# Substitutions in a nanobody directed at a Myrtoideae ADP-ribosyl cyclase/cyclic ADP-ribose hydrolase

Target sequence: MANSQYQVFLNFRGPDTHYAFTDHLYHGLKDVGVRVFRDDKELPEGEKFGGNLLSAIDNSMIYIPIFSQTYASSIWCLRELAHIVENVSRSNGRKSILPIFFNVEPEDVKLRTSLYKDALLERENKFSGEVEKWREALAEVGKILGWNVKRDQ

Starting nanobody, numbered sequentially along the chain: QVQLQESGGGLVQAGGSLRLSCAASGTNYIFLFMGWYRQAPGKEREFVATIFWNGITDYADSVKGRFTISRDNAKNTVYLQMNSLKPEDTAVYYCAVLFFSRDTYYMAKPYWGQGTQVTVSS

Modelled complex:
């Protein structure tokens, strides 16, 4: 990977995971010397997807989407995921997706239950051109062998 | 608690091979990340190879094609097969792991081994 700025890119919904799981994962990765990107700011829905965020995705090797209860309600998580899937598909095996299912099941991500499916339906009128790409990305990533994490209490 | 036991280091002639092992003790946990790093005298610790729980690997350019990382999930053990060794591979090799401990729920606890010496003579 020429110009690889990061080894790992974390894709997550801050409100679901920020102070517990994602924070521990981020610092755990940093403590073992992994160059990891974490953008924990939510942008307004009208804000343009691009710039430094696209560059960070393009210049990463391993992508860790952390799927959580309200992940699919974030258009930024979904836009990042779609861009990640494009990066991996063009990488000839040099980039990889390692999904984490945090208090959700792969079936939720694959749109086999209402959890993510209903969230996308709520977005369909406003984001119709993008929603199909988001469905395809979720379905593709939900098939990947990943890590199931359950939070008690 | 997670404990690491590294083994397999030693003295070898250039062109030779060694196999390093790192066995992690700890029940009810899967390695999220396991990696090998090395530090030569007077130098900073450098990345050598890593493997994630689903088998995805990465290697430093200096070892690509010569070293192979692998893991046995049933034994919680990671291996580094080092072939075609060169004097510049001489270093202390450290295993690093990232676990989620059930006792400290949501905590990723990075842990480093104590190191094993690899010396490659010319």
């Amino acid at each position: 990977m020429a110009n690889s700025q990061y080894q790992v890119f974390l894709n997550f919904r801050g409100p679901d995971t920020h102070y517990a799981f994602t924070d521990h994962l981020y610092h755990g990765l940093k403590d073992v010397g992994v160059r990891v990107f974490r953008d924990d700011k939510e942008l307004p829905e009208g804000e343009k997807f691009g710039g430094n965020l696209l560059s960070a995705i393009d210049n990463s090797m391993i992508y860790i989407p952390i799927f959580s209860q309200t992940y699919a309600s974030s258009i930024w998580c979904l836009r990042e995921l779609a861009h990640i899937v494009e990066n991996v598909s063009r990488s000839n095996g040099r980039k990889s997706i390692l999904p984490i299912f945090f208090n959700v099941e792969p079936e939720d991500v694959k749109l086999r239950t209402s959890l993510y499916k209903d969230a996308l339906l709520e977005r369909e009128n406003k984001f119709s051109g993008e929603v199909e790409k988001w469905r395809e990305a979720l379905a593709e990533v939900g098939k990947i062998l990943g890590w199931n994490v359950k939070r008690d209490q | 608690q997670v404990q690491l036991q590294e083994s397999g280091g030693g003295l070898v002639q250039a062109g030779g091979s060694l196999r390093l092992s790192c066995a992690a003790s700890g029940t009810n946990y899967i390695f999220l990340f396991m990696g090998w790093y090395r530090q030569a005298p007077g130098k900073e610790r450098e990345f050598v190879a890593t493997i994630f729980w689903n088998g995805i690997t990465d290697y430093a350019d200096s070892v690509k094609g010569r070293f192979t990382i692998s893991r046995d999930n049933a034994k919680n053990t990671v291996y580094l097969q080092m072939n075609s060794l060169k004097p510049e591979d001489t270093a202390v090799y450290y295993c690093a792991v990232l676990f989620f401990s059930r006792d400290t729920y949501y905590m990723a606890k990075p842990y480093w081994g104590q190191g094993t010496q690899v010396t490659v003579s010319s």

All structures, and every gain, loss or lack of change described here, were computed rather than measured.

## Step 1. F52L

The starting design was the first reference. F52L replaced a CDR2 ring that lay against the target's Ile62 and Leu98. Predicted affinity decreased, and no reliable binding pose emerged. Leucine may have been too small to cover this hydrophobic patch.

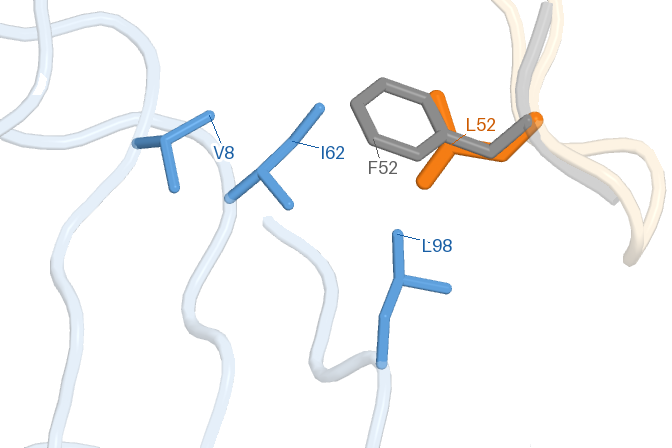
F52L overlaid on the earlier pose near target Val8, Ile62 and Leu98, with the old side chain gray, the new one orange and target residues blue. Dashes in these pictures mark polar contacts in a single prediction; the discussion ignores those that don't recur across predictions.

## Step 2. N54G and D58W

In CDR2, Asn54 grazed the target's Leu98 and Leu145, and Asp58 grazed its Gln7. Together, N54G and D58W were expected to hurt binding. The variant could not be placed with confidence, so neither the lost amide nor the added bulk could be singled out.

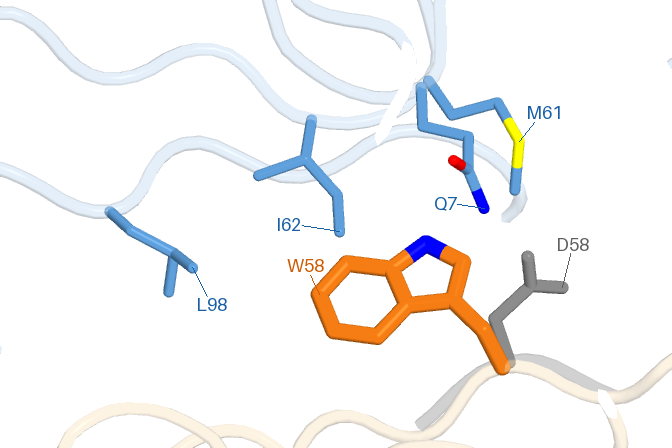
D58W overlaid on the earlier pose near target Gln7, Met61, Ile62 and Leu98.

## Step 3. F52M

F52M put a flexible chain where Phe52 met the target's Ile62 and Leu98. It was computed to be unfavorable, and the pose was again uncertain. With leucine and methionine both falling short, the site appeared to prefer a broad, rigid ring.

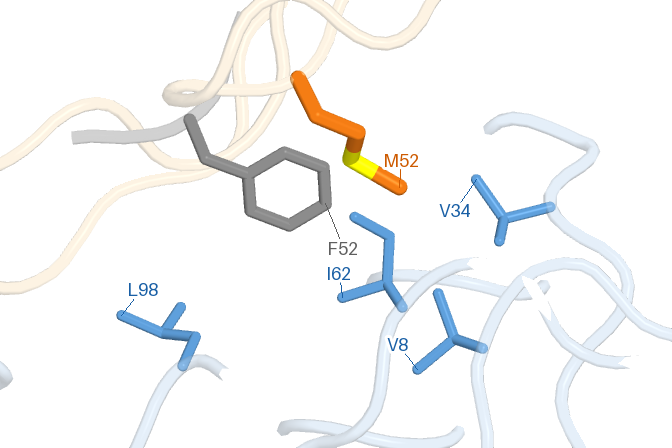
F52M with target Val8, Val34, Ile62 and Leu98.

## Step 4. P110R

Pro110 in CDR3 rested on a target helix at Gly28, Asp31 and Val32. P110R was predicted to destabilize the complex, and gave no dependable pose. Although arginine might pair with Asp31, it was perhaps too long for so close an approach to the helix.

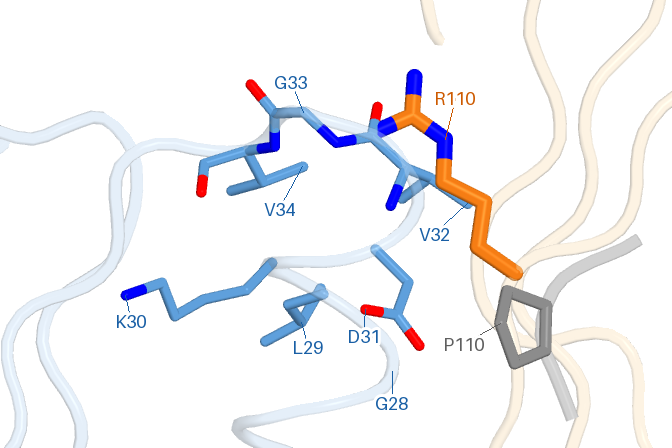
P110R overlaid on the earlier pose along target residues Gly28 to Val34.

## Step 5. M107G

M107G removed a CDR3 side chain that only brushed the target's His24. Predicted affinity increased, and the variant became the reference. Gly107 made only slight contact with target Phe21, which did not explain the gain; glycine may have let the loop settle more easily.

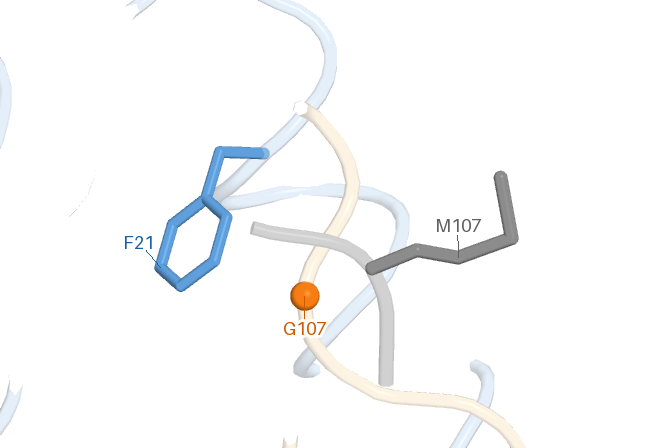
M107G near target Phe21, with the old binder overlaid on the new pose.

## Step 6. I30F and F100I

Ile30 in CDR1 touched the target's Trp147, while Phe100 in CDR3 lay against target Leu25, Leu98, Ile100 and Trp147. The combination of I30F and F100I was predicted to be highly advantageous and was carried forward.

Phe30 reached target Leu98 as well as Trp147, and the binder's Ile100 sat against Phe21 and Trp147. The backbones of binder residues 100 and 101 now hydrogen-bonded to Trp147, and Arg102 formed a main-chain bond with target Lys150. Thr104 replaced Tyr105 against target Phe102, while Asp58 lost its links to target Gln7 and Arg35. Closer fitting of CDR3 along the target's strand probably drove the gain, though neither substitution could be credited alone.

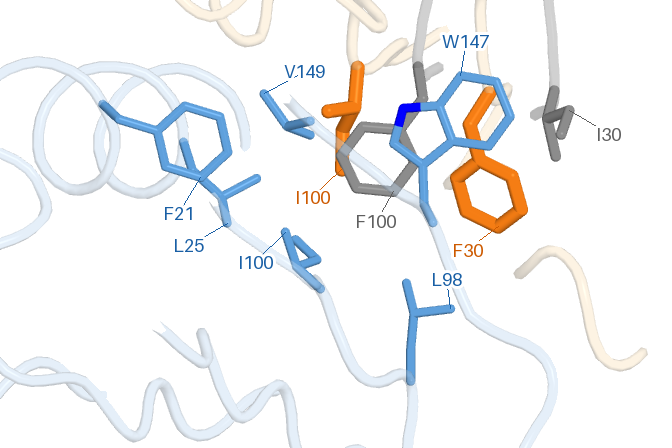
F100I and I30F with target Phe21, Leu25, Leu98, Ile100, Trp147 and Val149.

## Step 7. T104R and K109R

T104R altered a CDR3 residue that nestled among the target's Phe102, Val149, Lys150 and Arg151 and shared a main-chain hydrogen bond with Lys150. K109R altered one with no lasting target contact. The pair was computed to be unfavorable.

Arg104 only skimmed Val149 and Lys150, Arg109 stayed free, and the backbone bonds from binder residues 101, 102 and 104 disappeared. A long cationic chain plausibly fitted poorly beside the target's lysine and arginine.

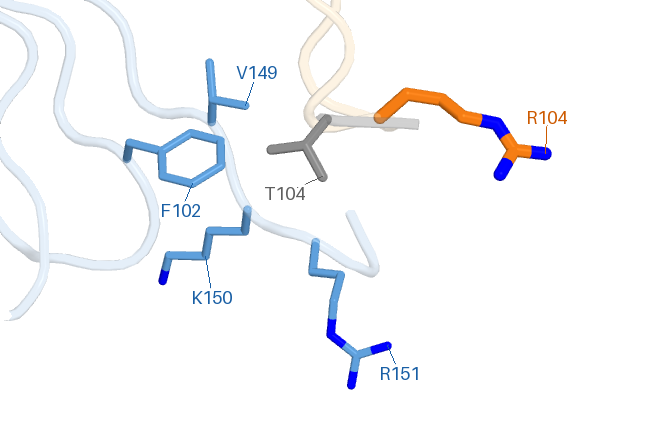
T104R with target Phe102, Val149, Lys150 and Arg151.

## Step 8. D103L

Asp103 in CDR3 lay near the like-charged Asp152 of the target. With D103L, predicted affinity decreased sharply. Leu103 scarcely reached target Lys150, and Ser101 lost its backbone bond to Trp147, although Asp58 regained its bond to Gln7. Any relief of repulsion was apparently outweighed by placing a bulky hydrophobe in polar surroundings.

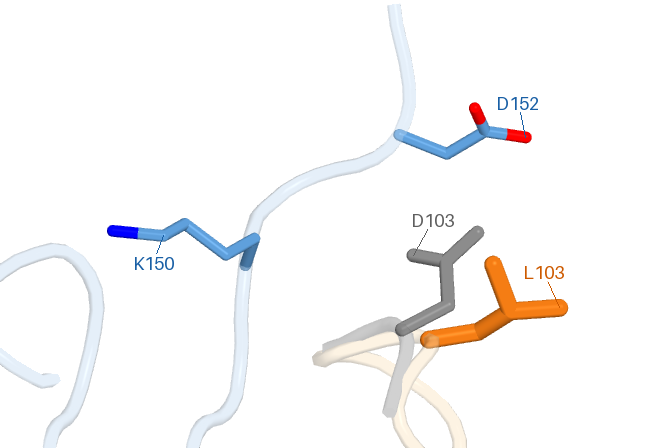
D103L with target Lys150 and Asp152.

## Step 9. F30L and R102S

Phe30 covered the target's Leu98 and Trp147, while Arg102 leaned on Trp147 and bonded to the Lys150 backbone. F30L with R102S was predicted to be severely damaging.

Leu30 kept only Trp147, Ser102 made glancing contacts, and binder residues 100, 101, 102 and 104 lost their backbone bonds. Shrinking both side chains around Trp147 may have loosened the whole loop, though their shares could not be separated.

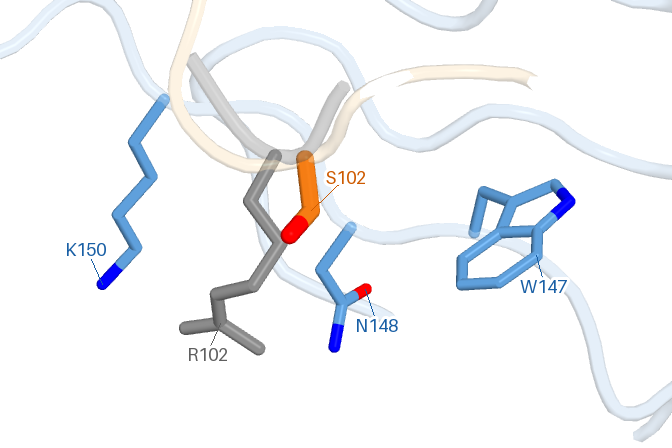
R102S with target Trp147, Asn148 and Lys150.

## Step 10. F33S and T104A

F33S removed a CDR1 ring from the target's Val32 and Val34, and T104A trimmed the residue beside target Phe102 and Val149 to Arg151. The pair was predicted to be tolerated, with little net change, and was not retained.

Ser33 hardly touched Val32, but Ala104 kept Phe102, Arg151 and the main-chain bond to Lys150. New hydrogen bonds from the binder's Tyr37 to Gly33 and Asp58 to Gln7 may have offset the lost packing.

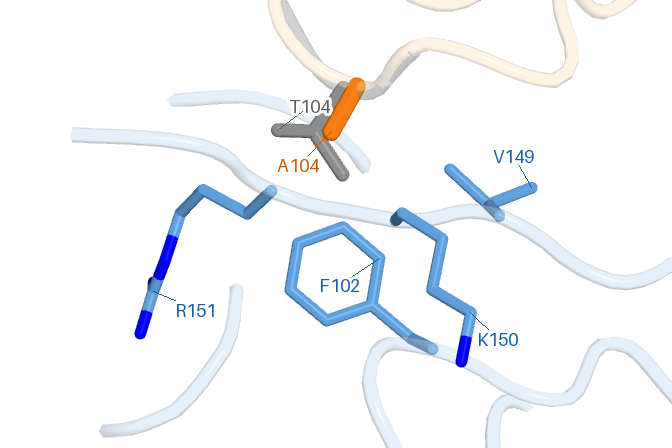
T104A with target Phe102, Val149, Lys150 and Arg151.

## Step 11. N54G and I100L

In the reference, Asn54 hydrogen-bonded to the target's Ser96, and the binder's Ile100 contacted Phe21 and Trp147. N54G and I100L together were expected to hurt considerably.

Gly54 had no steady partner, Leu100 lost Phe21, and the backbone bonds from residues 100 to 102 vanished. In CDR2, Trp53 left target Ile62, while Ile56 picked up Arg94 to Ser96. Isoleucine's β-branching may have supported an extended CDR3, but the missing asparagine could also have been responsible.

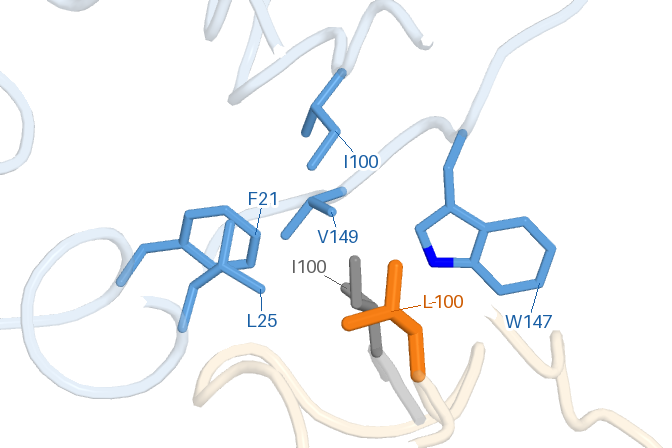
I100L with target Phe21, Leu25, Ile100, Trp147 and Val149.

## Step 12. L98V and D103S

The binder's Leu98, in CDR3, pressed on target Gly28 and Leu29, and Asp103 still lay near target Asp152. L98V combined with D103S was predicted to stabilize the complex, giving a new reference.

Val98 contacted Leu29 and Val32, and Ser103 lightly touched Val149 and Lys150. The binder's Leu32 and Trp53 gained contacts with Leu29 and Ser96, respectively. Serine removed the like charge while remaining small and polar, unlike leucine in step 8, although valine's fit against the helix might equally have explained the gain.

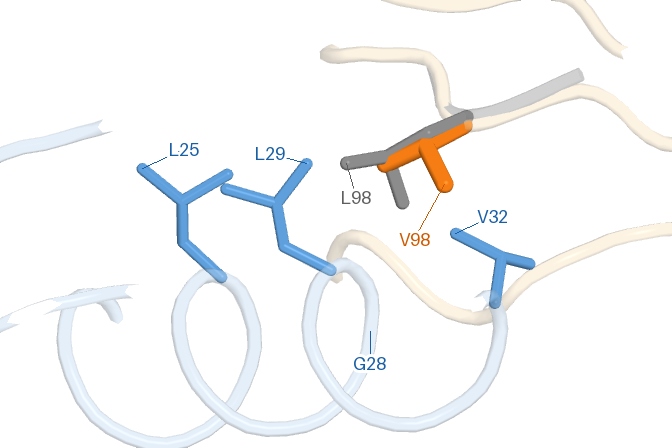
L98V with target Leu25, Gly28, Leu29 and Val32.

## Step 13. Y105K

Tyr105 in CDR3 rested against the target's Asp152. Y105K left predicted affinity essentially unchanged, and the reference stood. Despite its opposite charge, Lys105 only grazed Asp152, and Trp53 lost its contact with target Ser96. Position 105 seemed to contribute little in this pose.

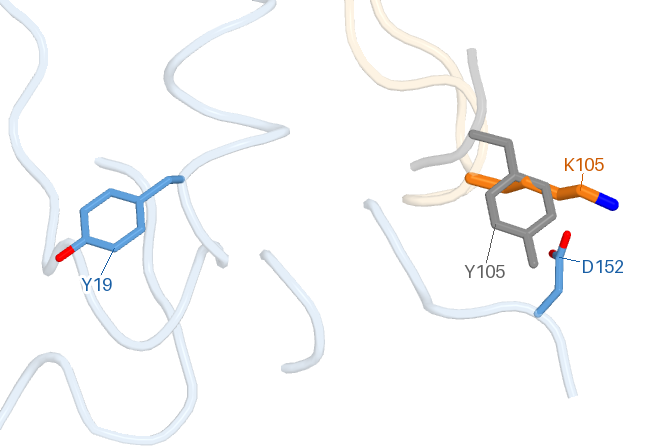
Y105K with target Tyr19 and Asp152.

## Step 14. R102E

R102E reversed the charge of the binder residue that lay on Trp147 and bonded to the Lys150 backbone. The substitution was predicted to be damaging. Glu102 touched the target only lightly, and residues 100, 102 and 104 lost backbone bonds, despite some added packing elsewhere in CDR3. As with serine in step 9, this suggested that arginine's long side chain held the loop against the tryptophan.

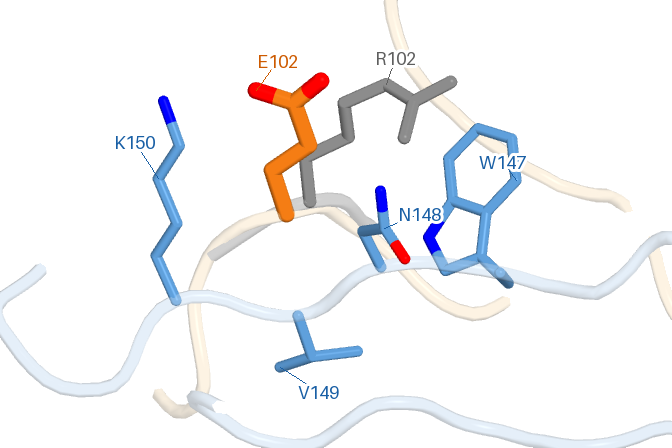
R102E with target Trp147, Asn148, Val149 and Lys150.

## Step 15. P110S

By this stage, Pro110 contacted only the target's Gly28. P110S was expected to help, and it entered the reference.

Ser110 sat against Gly28 and Asp31 and hydrogen-bonded to Asp31, as did the framework residue Trp112. The binder's Ile100 also reached target Ile100, while the Leu32 and Trp53 contacts gained in step 12 lapsed. Unlike arginine, serine apparently supplied a donor small enough to fit beside the helix.

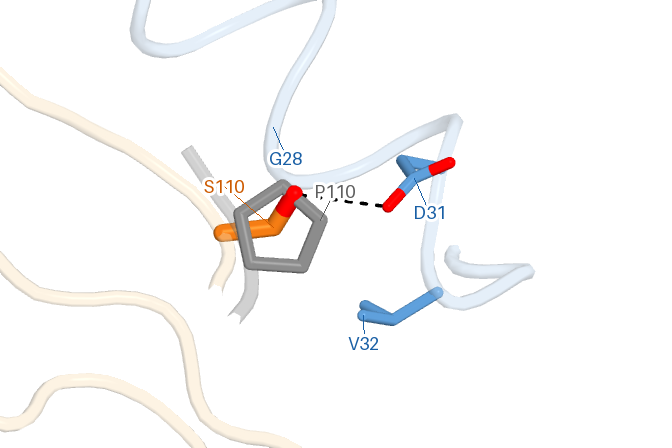
P110S with target Gly28, Asp31 and Val32.

## Step 16. S101N and S110N

Ser101 bonded to the target's Trp147 through its backbone, and Ser110 bonded to target Asp31. With S101N and S110N, predicted affinity decreased.

Asn101 preserved the backbone bond. Asn110 instead bonded to the Gly28 backbone and touched Val32, and both it and Trp112 lost Asp31. These changes pointed to position 110, though Asn101 could not be excluded.

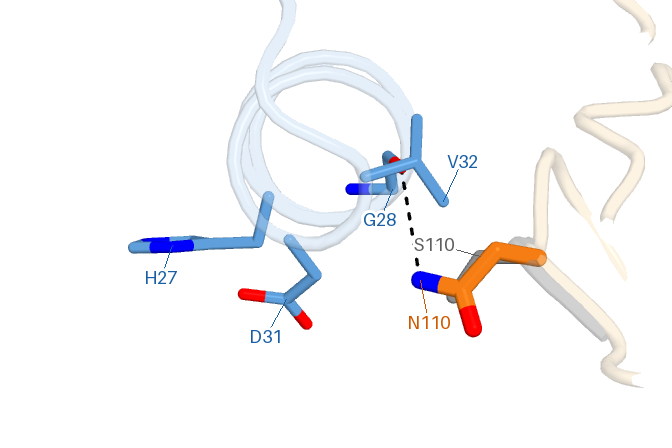
S110N with target His27, Gly28, Asp31 and Val32.

## The final design and the preferences of the target

The best design, reached in step 15, carried I30F, L98V, F100I, D103S, M107G and P110S. Its interface was modelled with confidence, and its predicted affinity far exceeded that of the start.

Final sequence: QVQLQESGGGLVQAGGSLRLSCAASGTNYFFLFMGWYRQAPGKEREFVATIFWNGITDYADSVKGRFTISRDNAKNTVYLQMNSLKPEDTAVYYCAVVFISRSTYYGAKSYWGQGTQVTVSS

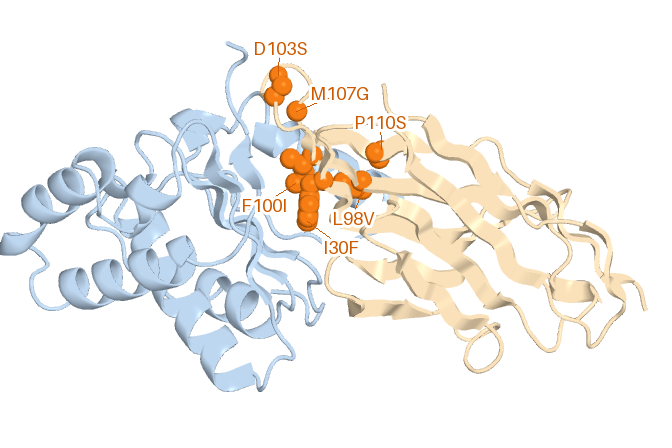
The final complex, with the target pale blue, the binder pale orange and side chains that differ from the start as orange spheres.

The predictions favored a CDR3 whose backbone hydrogen-bonded to the target's Trp147 and Lys150, with Phe30, Ile100 and Arg102 of the binder packed around the tryptophan. They also favored an aromatic ring at binder position 52 over target Val8, Val34 and Ile62, with Asn54 bonding to Ser96 nearby. Against the target helix, the preferred residues were a compact hydrophobe at 98 and serine at 110, which joined Trp112 in bonding to Asp31. Glycine suited position 107, and small side chains suited 103 and 104, with Ser103 bonding to target Asp152 in the final model. The preferences at 30, 54, 98, 100 and 104, and for serine at 103, rested on paired substitutions and were less certain.

The predictions argued against aliphatic residues at 52, shorter or acidic residues at 102, leucine at 103, and larger side chains at 104 or 110. Above all, every variant that lost CDR3 backbone bonds to the target was predicted to bind less well.